Side-chain substitutions in a minibinder against an IrrE-like domain

The target was an IrrE N-terminal-like domain-containing protein from Bacillota, possibly a single domain of the full protein.

Target sequence: MSAYEKLLEEFSQYIIIDDAANLPFKVKDFYTNEHKSNIILLNKNLKTTAERTCILAEEIGHYCTTAGDILDQSKIQNRKQEYKARRWAVKKLIRVEQFIDAFNAGVTNKAELAEFLEVTEDFIDTTLDHFKAIYGISHSIGEYIIFFIYKHL

Starting binder, 92 residues: MKEKFSFDDDDDDDRIFRLVFGGGMVAFPKDKRMAKFFIKFFEKLGSPYAEEGAKVLRKALEEGSDIWPILEIIKKFLKLLEEEEEEEEEEQ

The two are predicted to dock like this:
């Protein structure tokens, strides 16, 4: 069962999720809790499962981390709320131990890592920023040490 | 000459030793051979902190230091370089 399907299965009892919504082509998704209902709409035109998974996880993250009477998603987009939702999504989708799993599977670059984890490459960037903020420059996992170092590598 | 058990062995096993993710992350087994990577990394950067880091790390490896001192040297100089970069970004 994919990470996307797991998110739907876990959260559909708390949130109304329409993953094929007819939204304007520039609007990827929409979240609201107007009228005491928590609703997530994903644009039907999102093309990849990885993108749908990342967007869904971030919108669920807004639900889980926001106290919101938020009527319009565009009005509440600020860096603090985005950071909290993105942090939630990273913790939900990615365990730091999976980098070691990727290493053992022969992954050698960002595109392969994104494919291995079933997320977007942009989400990998978000993940690295998150883990660096939490762990600093390095983190020990079992018999390995991971360094979160300069983008100049 | 030293036996093939040397940490400085140049065969292709070193290329399997680490994982690089898009220029932001490197993973190593807990092994002093990670010092070889960071010596080259620091020498390529060439700044005063990086040059000092390479010298200190090379000496520690030559003296047969344990993994812990080597790791602490790596972390110390990476932090110094990162702080220098952050200051440059803030000044713009």
């Amino acid at each position: 069962m994919s990470a996307y399907e797991k998110l739907l299965e876990e959260f559909s009892q708390y949130i109304i999720i329409d993953d094929a919504a007819n939204l304007p082509f520039k609007v990827k998704d929409f979240y609201t809790n107007e009228h005491k209902s928590n609703i997530i709409l994903l644009n039907k035109n999102l093309k990849t499962t990885a993108e749908r998974t990342c967007i869904l996880a971030e919108e669920i993250g807004h639900y889980c981390t926001t106290a919101g009477d938020i009527l319009d998603q565009s009005k509440i987009q600020n860096r603090k709320q985005e950071y909290k939702a993105r942090r939630w999504a990273v913790k939900k989708l990615i365990r730091v131990e999976q980098f070691i799993d990727a290493f053992n599977a022969g992954v050698t670059n960002k595109a392969e890592l994104a494919e291995f984890l079933e997320v977007t490459e942009d989400f990998i960037d978000t993940t690295l920023d998150h883990f660096k903020a939490i762990y600093g420059i390095s983190h020990s996992i079992g018999e390995y040490i991971i360094f979160f170092i300069y983008k100049h590598l | 000459m030293k036996e093939k058990f040397s940490f400085d062995d140049d065969d292709d096993d070193d290329r399997i030793f680490r994982l690089v993710f898009g220029g932001g992350m490197v993973a190593f087994p807990k092994d002093k051979r990670m010092a070889k990577f960071f010596i080259k990394f620091f020498e390529k950067l060439g700044s005063p902190y990086a040059e000092e880091g390479a010298k200190v790390l090379r000496k520690a490896l030559e003296e047969g230091s344990d993994i812990w001192p080597i790791l602490e040297i790596i972390k110390k100089f990476l932090k110094l370089l990162e702080e220098e970069e952050e200051e440059e970004e803030e000044e713009q």

The site centred on a hydrophobic target strand, Tyr144 to Phe148. Around it lay a helix bearing Phe99, Ile100 and Phe103, a loop leading to Lys110, and a tail ending at Leu153. All target residues discussed here are numbered 99 or higher, and lower numbers belong to the binder.

The starting binder paired with that strand through backbone hydrogen bonds from Gly24, Val26, Phe28 and Lys30, while two of its helices gathered nonpolar side chains around target Phe147. Each mutant was made from, and compared with, the best design so far, called the template. Nothing was measured experimentally: both the structures and the effects on binding were computed.

1. K30I+I74M. Binder Lys30 hydrogen-bonded to the backbone of target Gly142 and lay against Glu143, Tyr144 and Ile145, while Ile74 touched Phe147. With these substitutions, binding was predicted to weaken, so the starting design remained the template. Ile30 kept the main-chain pairing but lost the Gly142 bond, and Met74 still touched Phe147. Removing a positive charge beside Glu143 may have hurt, although the methionine could share the blame.

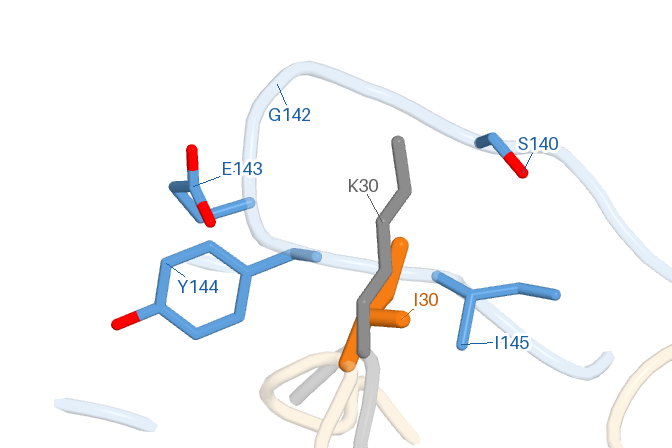
K30I beside target Ser140, Gly142, Glu143, Tyr144 and Ile145, with the old side chain gray, the new one orange and target residues blue. Only one of the repeated predictions is pictured each time, with dashes for its possible hydrogen bonds; the text goes by what most predictions agree on, which may be fewer bonds.

2. F17I+E82Y. Binder Phe17 had no consistent target contact, whereas Glu82 formed a salt bridge with target Lys132 and leaned on Ile137. The computed effect on binding was strongly unfavorable. The mutant could not be placed reliably, leaving no new contacts to inspect. Tyrosine cannot make that salt bridge, which is one plausible cause, but replacing Phe17 might also have disturbed the binder's fold.

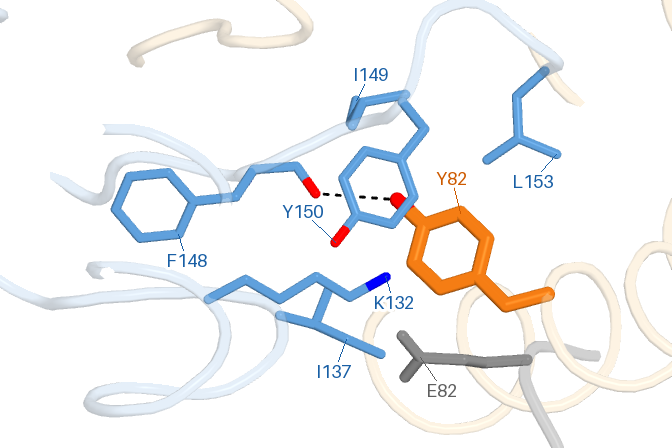
E82Y with target Lys132, Ile137 and Tyr150 among its neighbours.

3. G23W+I74M. Binder Gly23 only grazed target Tyr150, and Ile74 rested on Phe147. This mutant's predicted affinity decreased. Trp23 reached Phe99 and Leu113, and Met74 stayed on Phe147, but binder Leu78 left Ile149 and Glu85 lost its hydrogen bond to His152. The bulky indole may have shifted the pose, though I74M, common to two weaker mutants, was also suspect.

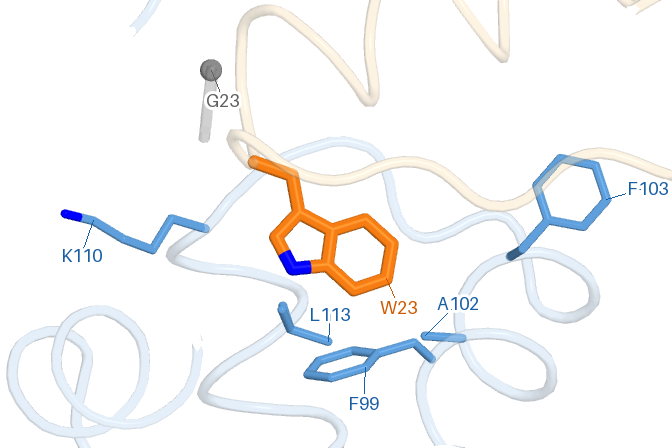
G23W near target Phe99, Phe103, Lys110 and Leu113, with the old binder laid onto the new pose.

4. K30Q+E85L. Binder Lys30 bonded to the backbone of target Gly142, and Glu85, in the last helix, hydrogen-bonded to His152. Together the substitutions weakened the modelled interaction. Gln30 bonded to the backbones of Gly142 and Tyr144, while Leu85 exchanged His152 for Tyr150 and Leu153. If position 30 was responsible, neutral hydrogen bonds were apparently no replacement for lysine's charge.

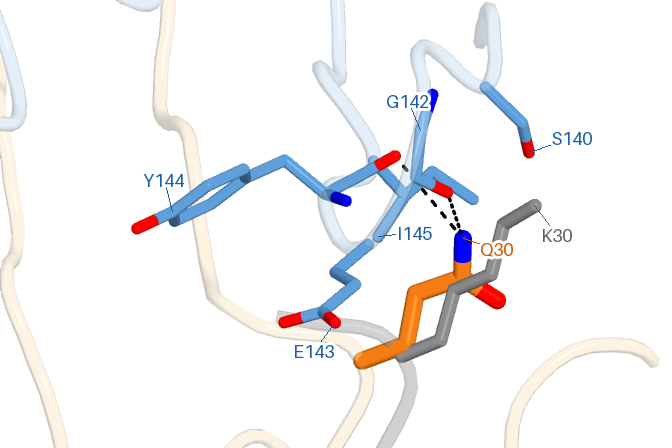
K30Q beside target Ser140 and Gly142 through Ile145.

5. G22E+F28L. Binder Gly22, in the first helix, brushed target Lys110, while Phe28 paired with Ile145 and packed against Phe147. With this pair applied, binding was expected to strengthen, and the mutant became the template. Leu28 preserved both strand contacts, Glu22 lightly touched Asn109 and Lys110, and binder Arg15 and Leu19 gained contacts with Thr108 and Asn109, respectively. An acid near Lys110 may have supplied attraction even without a salt bridge, or leucine may have fitted more easily beside Phe147.

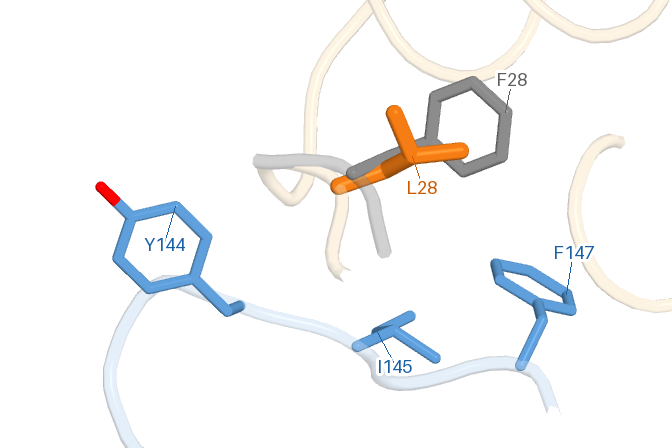
F28L with target Tyr144, Ile145 and Phe147.

6. V26L+K30T. Binder Val26 paired with and packed against target Phe147, and Lys30 now bonded to Ser140 as well as Gly142. The predicted effect was severely unfavorable. Leu26 retained the backbone bond but moved its packing to Ile149. Thr30 bonded to the Glu143 backbone and lost Ser140, Gly142 and Tyr144. Threonine probably lacked lysine's reach and charge, and leucine may have suited the strand less well than valine.

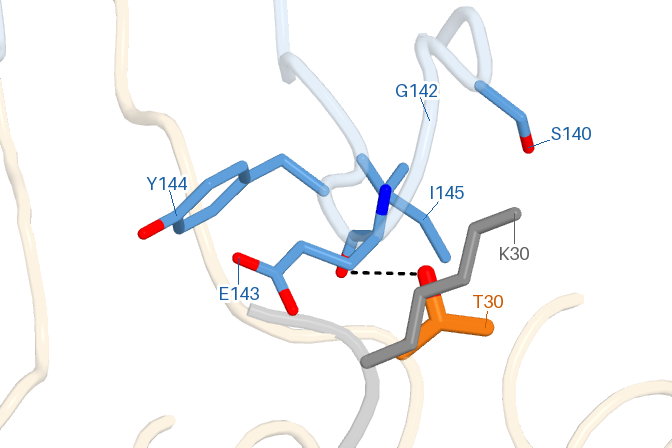
K30T alongside target Ser140, Gly142, Glu143, Tyr144 and Ile145.

7. F5M+E22D. Binder Phe5 skimmed target Phe103, and Glu22 sat loosely by Asn109 and Lys110. Predicted affinity was essentially maintained, and as with any tie, the template stayed. Met5 made no lasting contact, while Asp22 hydrogen-bonded to the Lys110 backbone. Either acid seemed acceptable here, consistent with charge mattering more than length.

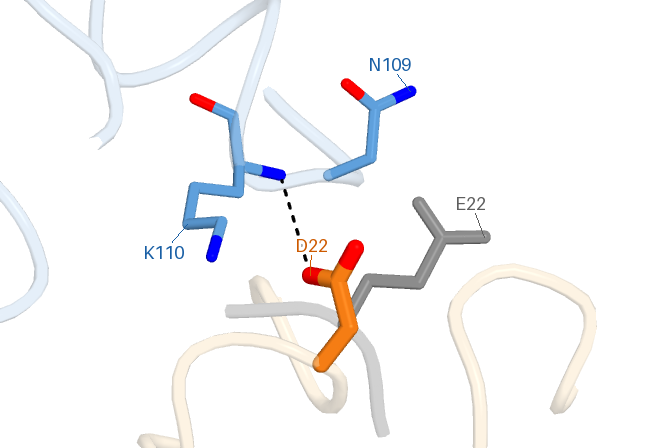
E22D next to target Asn109 and Lys110.

8. G23V+A27V. Binder Gly23 had marginal contact with target Lys110 and Leu128, and Ala27, in the strand, touched Phe103. These substitutions strengthened the computed interaction and were carried forward. Val23 settled against Lys110, and Val27 reached Ile100 and Tyr144 as well as Phe103. Valine favors strands and probably filled this hydrophobic patch better than alanine, although its contribution could not be separated from that of Val23.

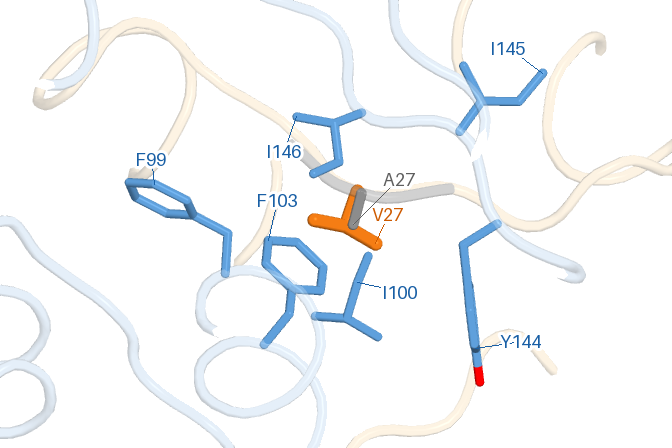
A27V among target Phe99, Ile100, Phe103 and Tyr144.

9. K4P+E85L. Binder Lys4 just reached target Asn104, while Glu85 lay against Tyr150 and His152. With both replaced, binding was predicted to persist much as before. Pro4 touched Phe103, and Leu85 added Leu153 to that position's partners. Extra nonpolar contact at these margins seemed to buy little. The tolerance of E85L also pointed toward K30Q as the liability in mutant 4.

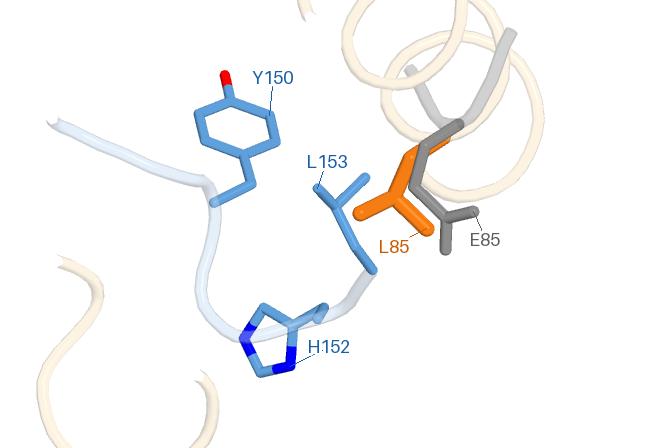
E85L with target Tyr150, His152 and Leu153.

10. V20A+E85L. Binder Val20 packed against target Ile149, and Glu85 against Tyr150 and His152. The computed effect on binding was negligible. Ala20 scarcely reached Ile149, while Leu85 lay on Tyr150 and Leu153. The valine's packing was probably dispensable, unless the leucine compensated for its loss.

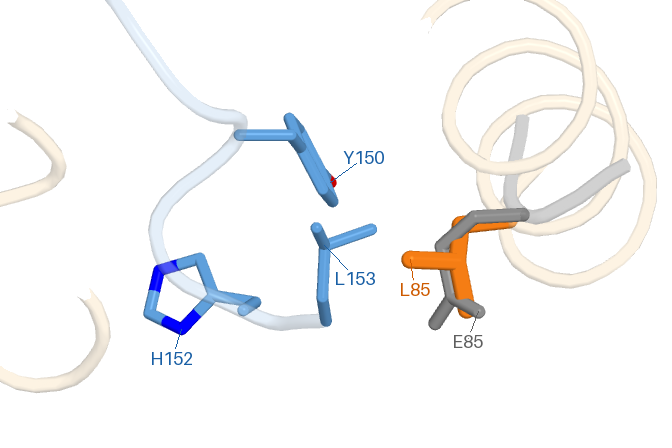
E85L beside the target's tail residues Tyr150, His152 and Leu153.

11. L71V+E89V. In the binder's last helix, Leu71 covered target Ile145 and Phe147, and Glu89 grazed Tyr150 and His152. The mutant's predicted affinity held about level. Val71 kept only Ile145, and Val89 had no stable partner. Binder Leu78 also lost Phe147, but Lys75 gained Ile137 and Ser138, so the helix may simply have redistributed its packing.

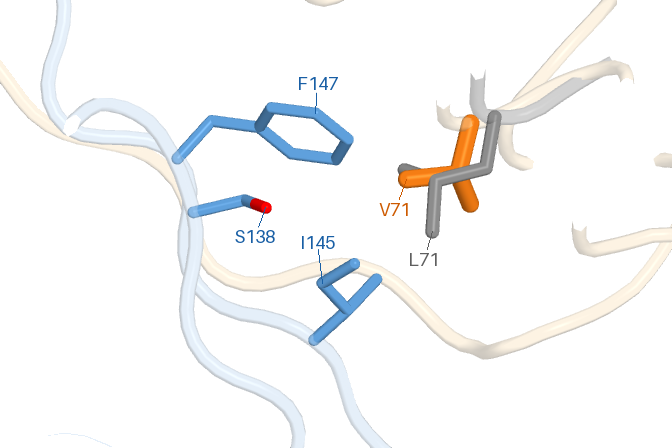
L71V near target Ser138, Ile145 and Phe147.

12. E22K+L28M. Binder Glu22 lightly touched target Asn109, Lys110 and Lys151, while Leu28 paired with Ile145 and contacted Phe147. This combination weakened the predicted interaction. Met28 reproduced leucine's contacts and Lys22 still brushed Lys110, but binder Leu19 lost Asn109 and Glu82 lost Tyr150. Repulsion from the target's lysines would fit the results with both acids at position 22, although a cost from the more flexible methionine remained possible.

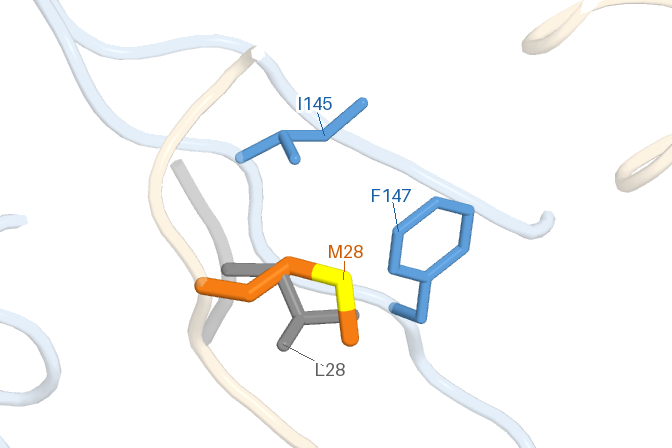
L28M against target Ile145 and Phe147.

13. L19Q+L71W. Binder Leu19 rested on target Phe103, Thr108 and Asn109, and Leu71 on Ile145 and Phe147. After these substitutions, binding was expected to stay about the same. Gln19 retained only Thr108, whereas Trp71 kept both old partners, reached Ser140 and hydrogen-bonded to Ser138. A gain may have cancelled a loss, or both positions may have been permissive.

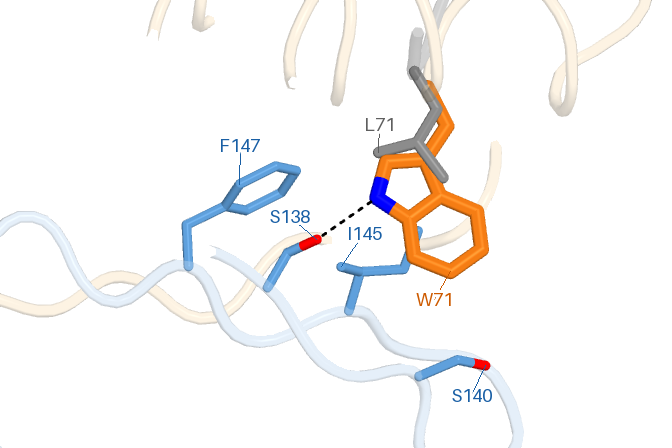
L71W with target Ser138, Ser140, Ile145 and Phe147.

14. L81T+E89D. Binder Leu81 made glancing contact with target Leu153, as Glu89 did with Tyr150 and His152. The modelled effect on binding was effectively null. Thr81 still skimmed Leu153, and Asp89 had no regular contact. Presumably neither original side chain had contributed enough to be missed.

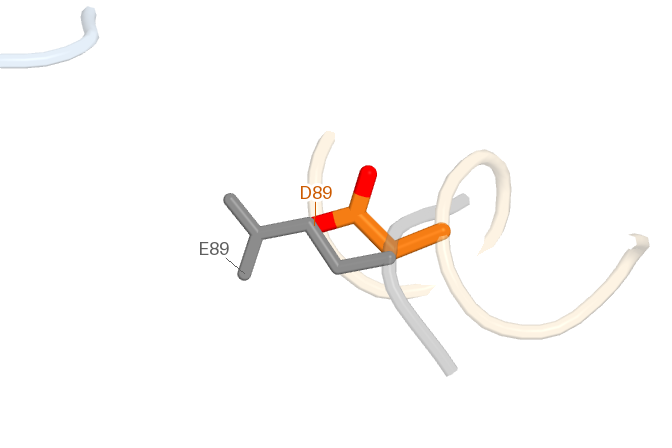
E89D, with the old binder laid onto the new pose and no target residue close enough to draw.

15. F7I+V26A. Binder Phe7 had no persistent target contact, while Val26 engaged target Phe147 through both backbone bonding and packing. Predicted affinity fell sharply, and no trustworthy model of the complex emerged. Alanine offers less nonpolar surface and favors strands less than valine, so it may have undermined the pairing. Both mutants that replaced Val26 fared very poorly, but each carried a second substitution.

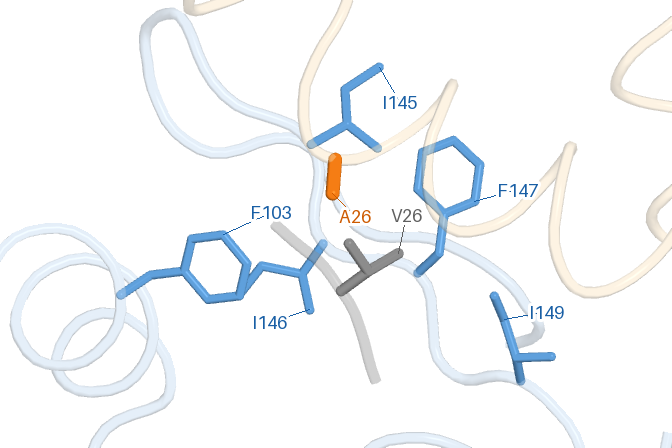
V26A near target Phe103, Phe147 and Ile149, with the mutant laid onto the earlier design's pose.

16. R15T+S65K. Binder Arg15 only brushed target Thr108, and Ser65, in a loop, had no settled partner on the target. The pair left the computed interaction essentially alone. Thr15 packed against Thr108, while Lys65 remained unengaged. Both positions were probably too peripheral for these changes to matter.

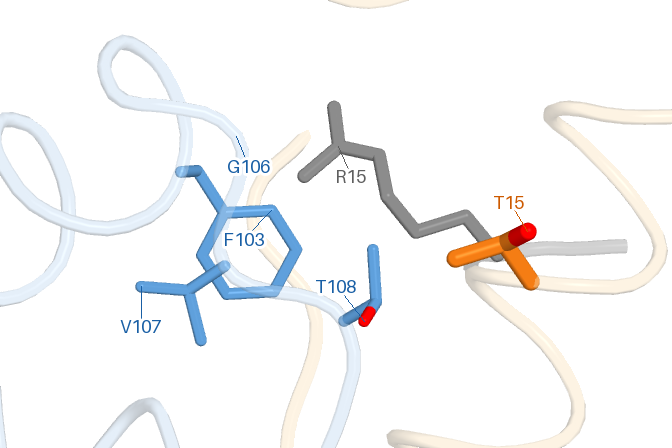
R15T beside target Phe103, Gly106, Val107 and Thr108.

17. F5W+L19I. In this template binder Phe5 lay on target Phe103 and Asn104, and Leu19 on Phe103, Thr108 and Asn109. With the two substitutions in place, predicted binding hardly moved. Trp5 made no sustained contact, and Ile19 kept Phe103 and Thr108 but lost Asn109. The contacts given up appeared to be worth little.

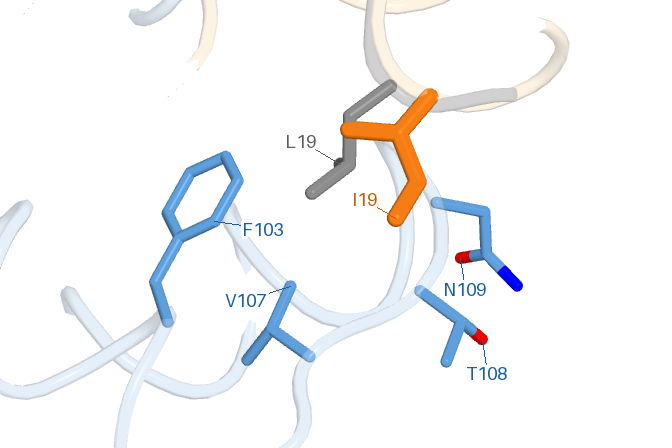
L19I with target Phe103, Val107, Thr108 and Asn109.

18. L19F+E86K. Binder Leu19 touched target Phe103, Thr108 and Asn109, whereas Glu86 did not consistently reach the target. The predicted effect on binding was favorable, and the mutant became the template. Phe19 packed against Thr108 and Asn109, Lys86 met Tyr150, and binder Phe5 and Phe41 gained Thr108 and Leu153, respectively. The flat phenyl ring may have suited the target loop, and lysine's long side chain the tyrosine ring, but neither substitution was tested alone.

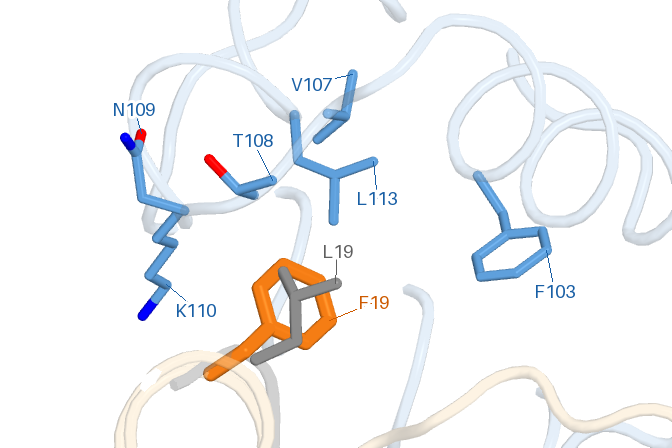
L19F among target Phe103, Thr108, Asn109 and Lys110.

The best design overall was mutant 18, which carried L19F+G22E+G23V+A27V+F28L+E86K and was predicted to bind far better than the start.

Final sequence: MKEKFSFDDDDDDDRIFRFVFEVGMVVLPKDKRMAKFFIKFFEKLGSPYAEEGAKVLRKALEEGSDIWPILEIIKKFLKLLEEEEKEEEEEQ

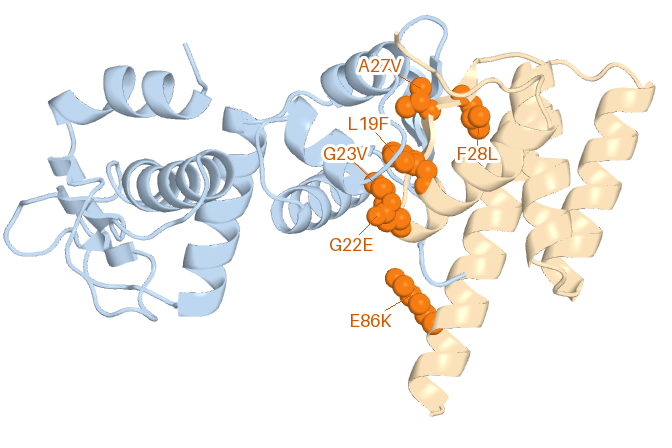
The final complex, with the target pale blue, the binder pale orange and side chains that differ from the start as orange spheres.

The predictions favored a binder that paired its backbone, at positions 24, 26, 28 and 30, with target Ile149, Phe147, Ile145 and Glu143. Along that stretch they preferred valine at 26 against Phe147, valine at 27 facing Ile100, Phe103 and Tyr144, leucine at 28, and a long, positive lysine at 30. Binder Met34, Phe38, Leu71 and Ile74 completed the nonpolar cover over target Phe147. On the flanks, the favored combination placed an aromatic ring at 19 beside Thr108, an acid at 22 and a compact hydrophobe at 23 near Lys110, glutamate at 82 opposite Lys132, and lysine at 86 on Tyr150.

Because substitutions came in pairs, these individual preferences remained inferences. The predictions argued against replacing binder Val26, Lys30 or Glu82, and against a positive charge at 22, tryptophan at 23 or methionine at 74. Changes tried at positions 4, 5, 15, 20, 65, 71, 81, 85 and 89 appeared to be tolerated but brought no predicted gain, even where they added contacts.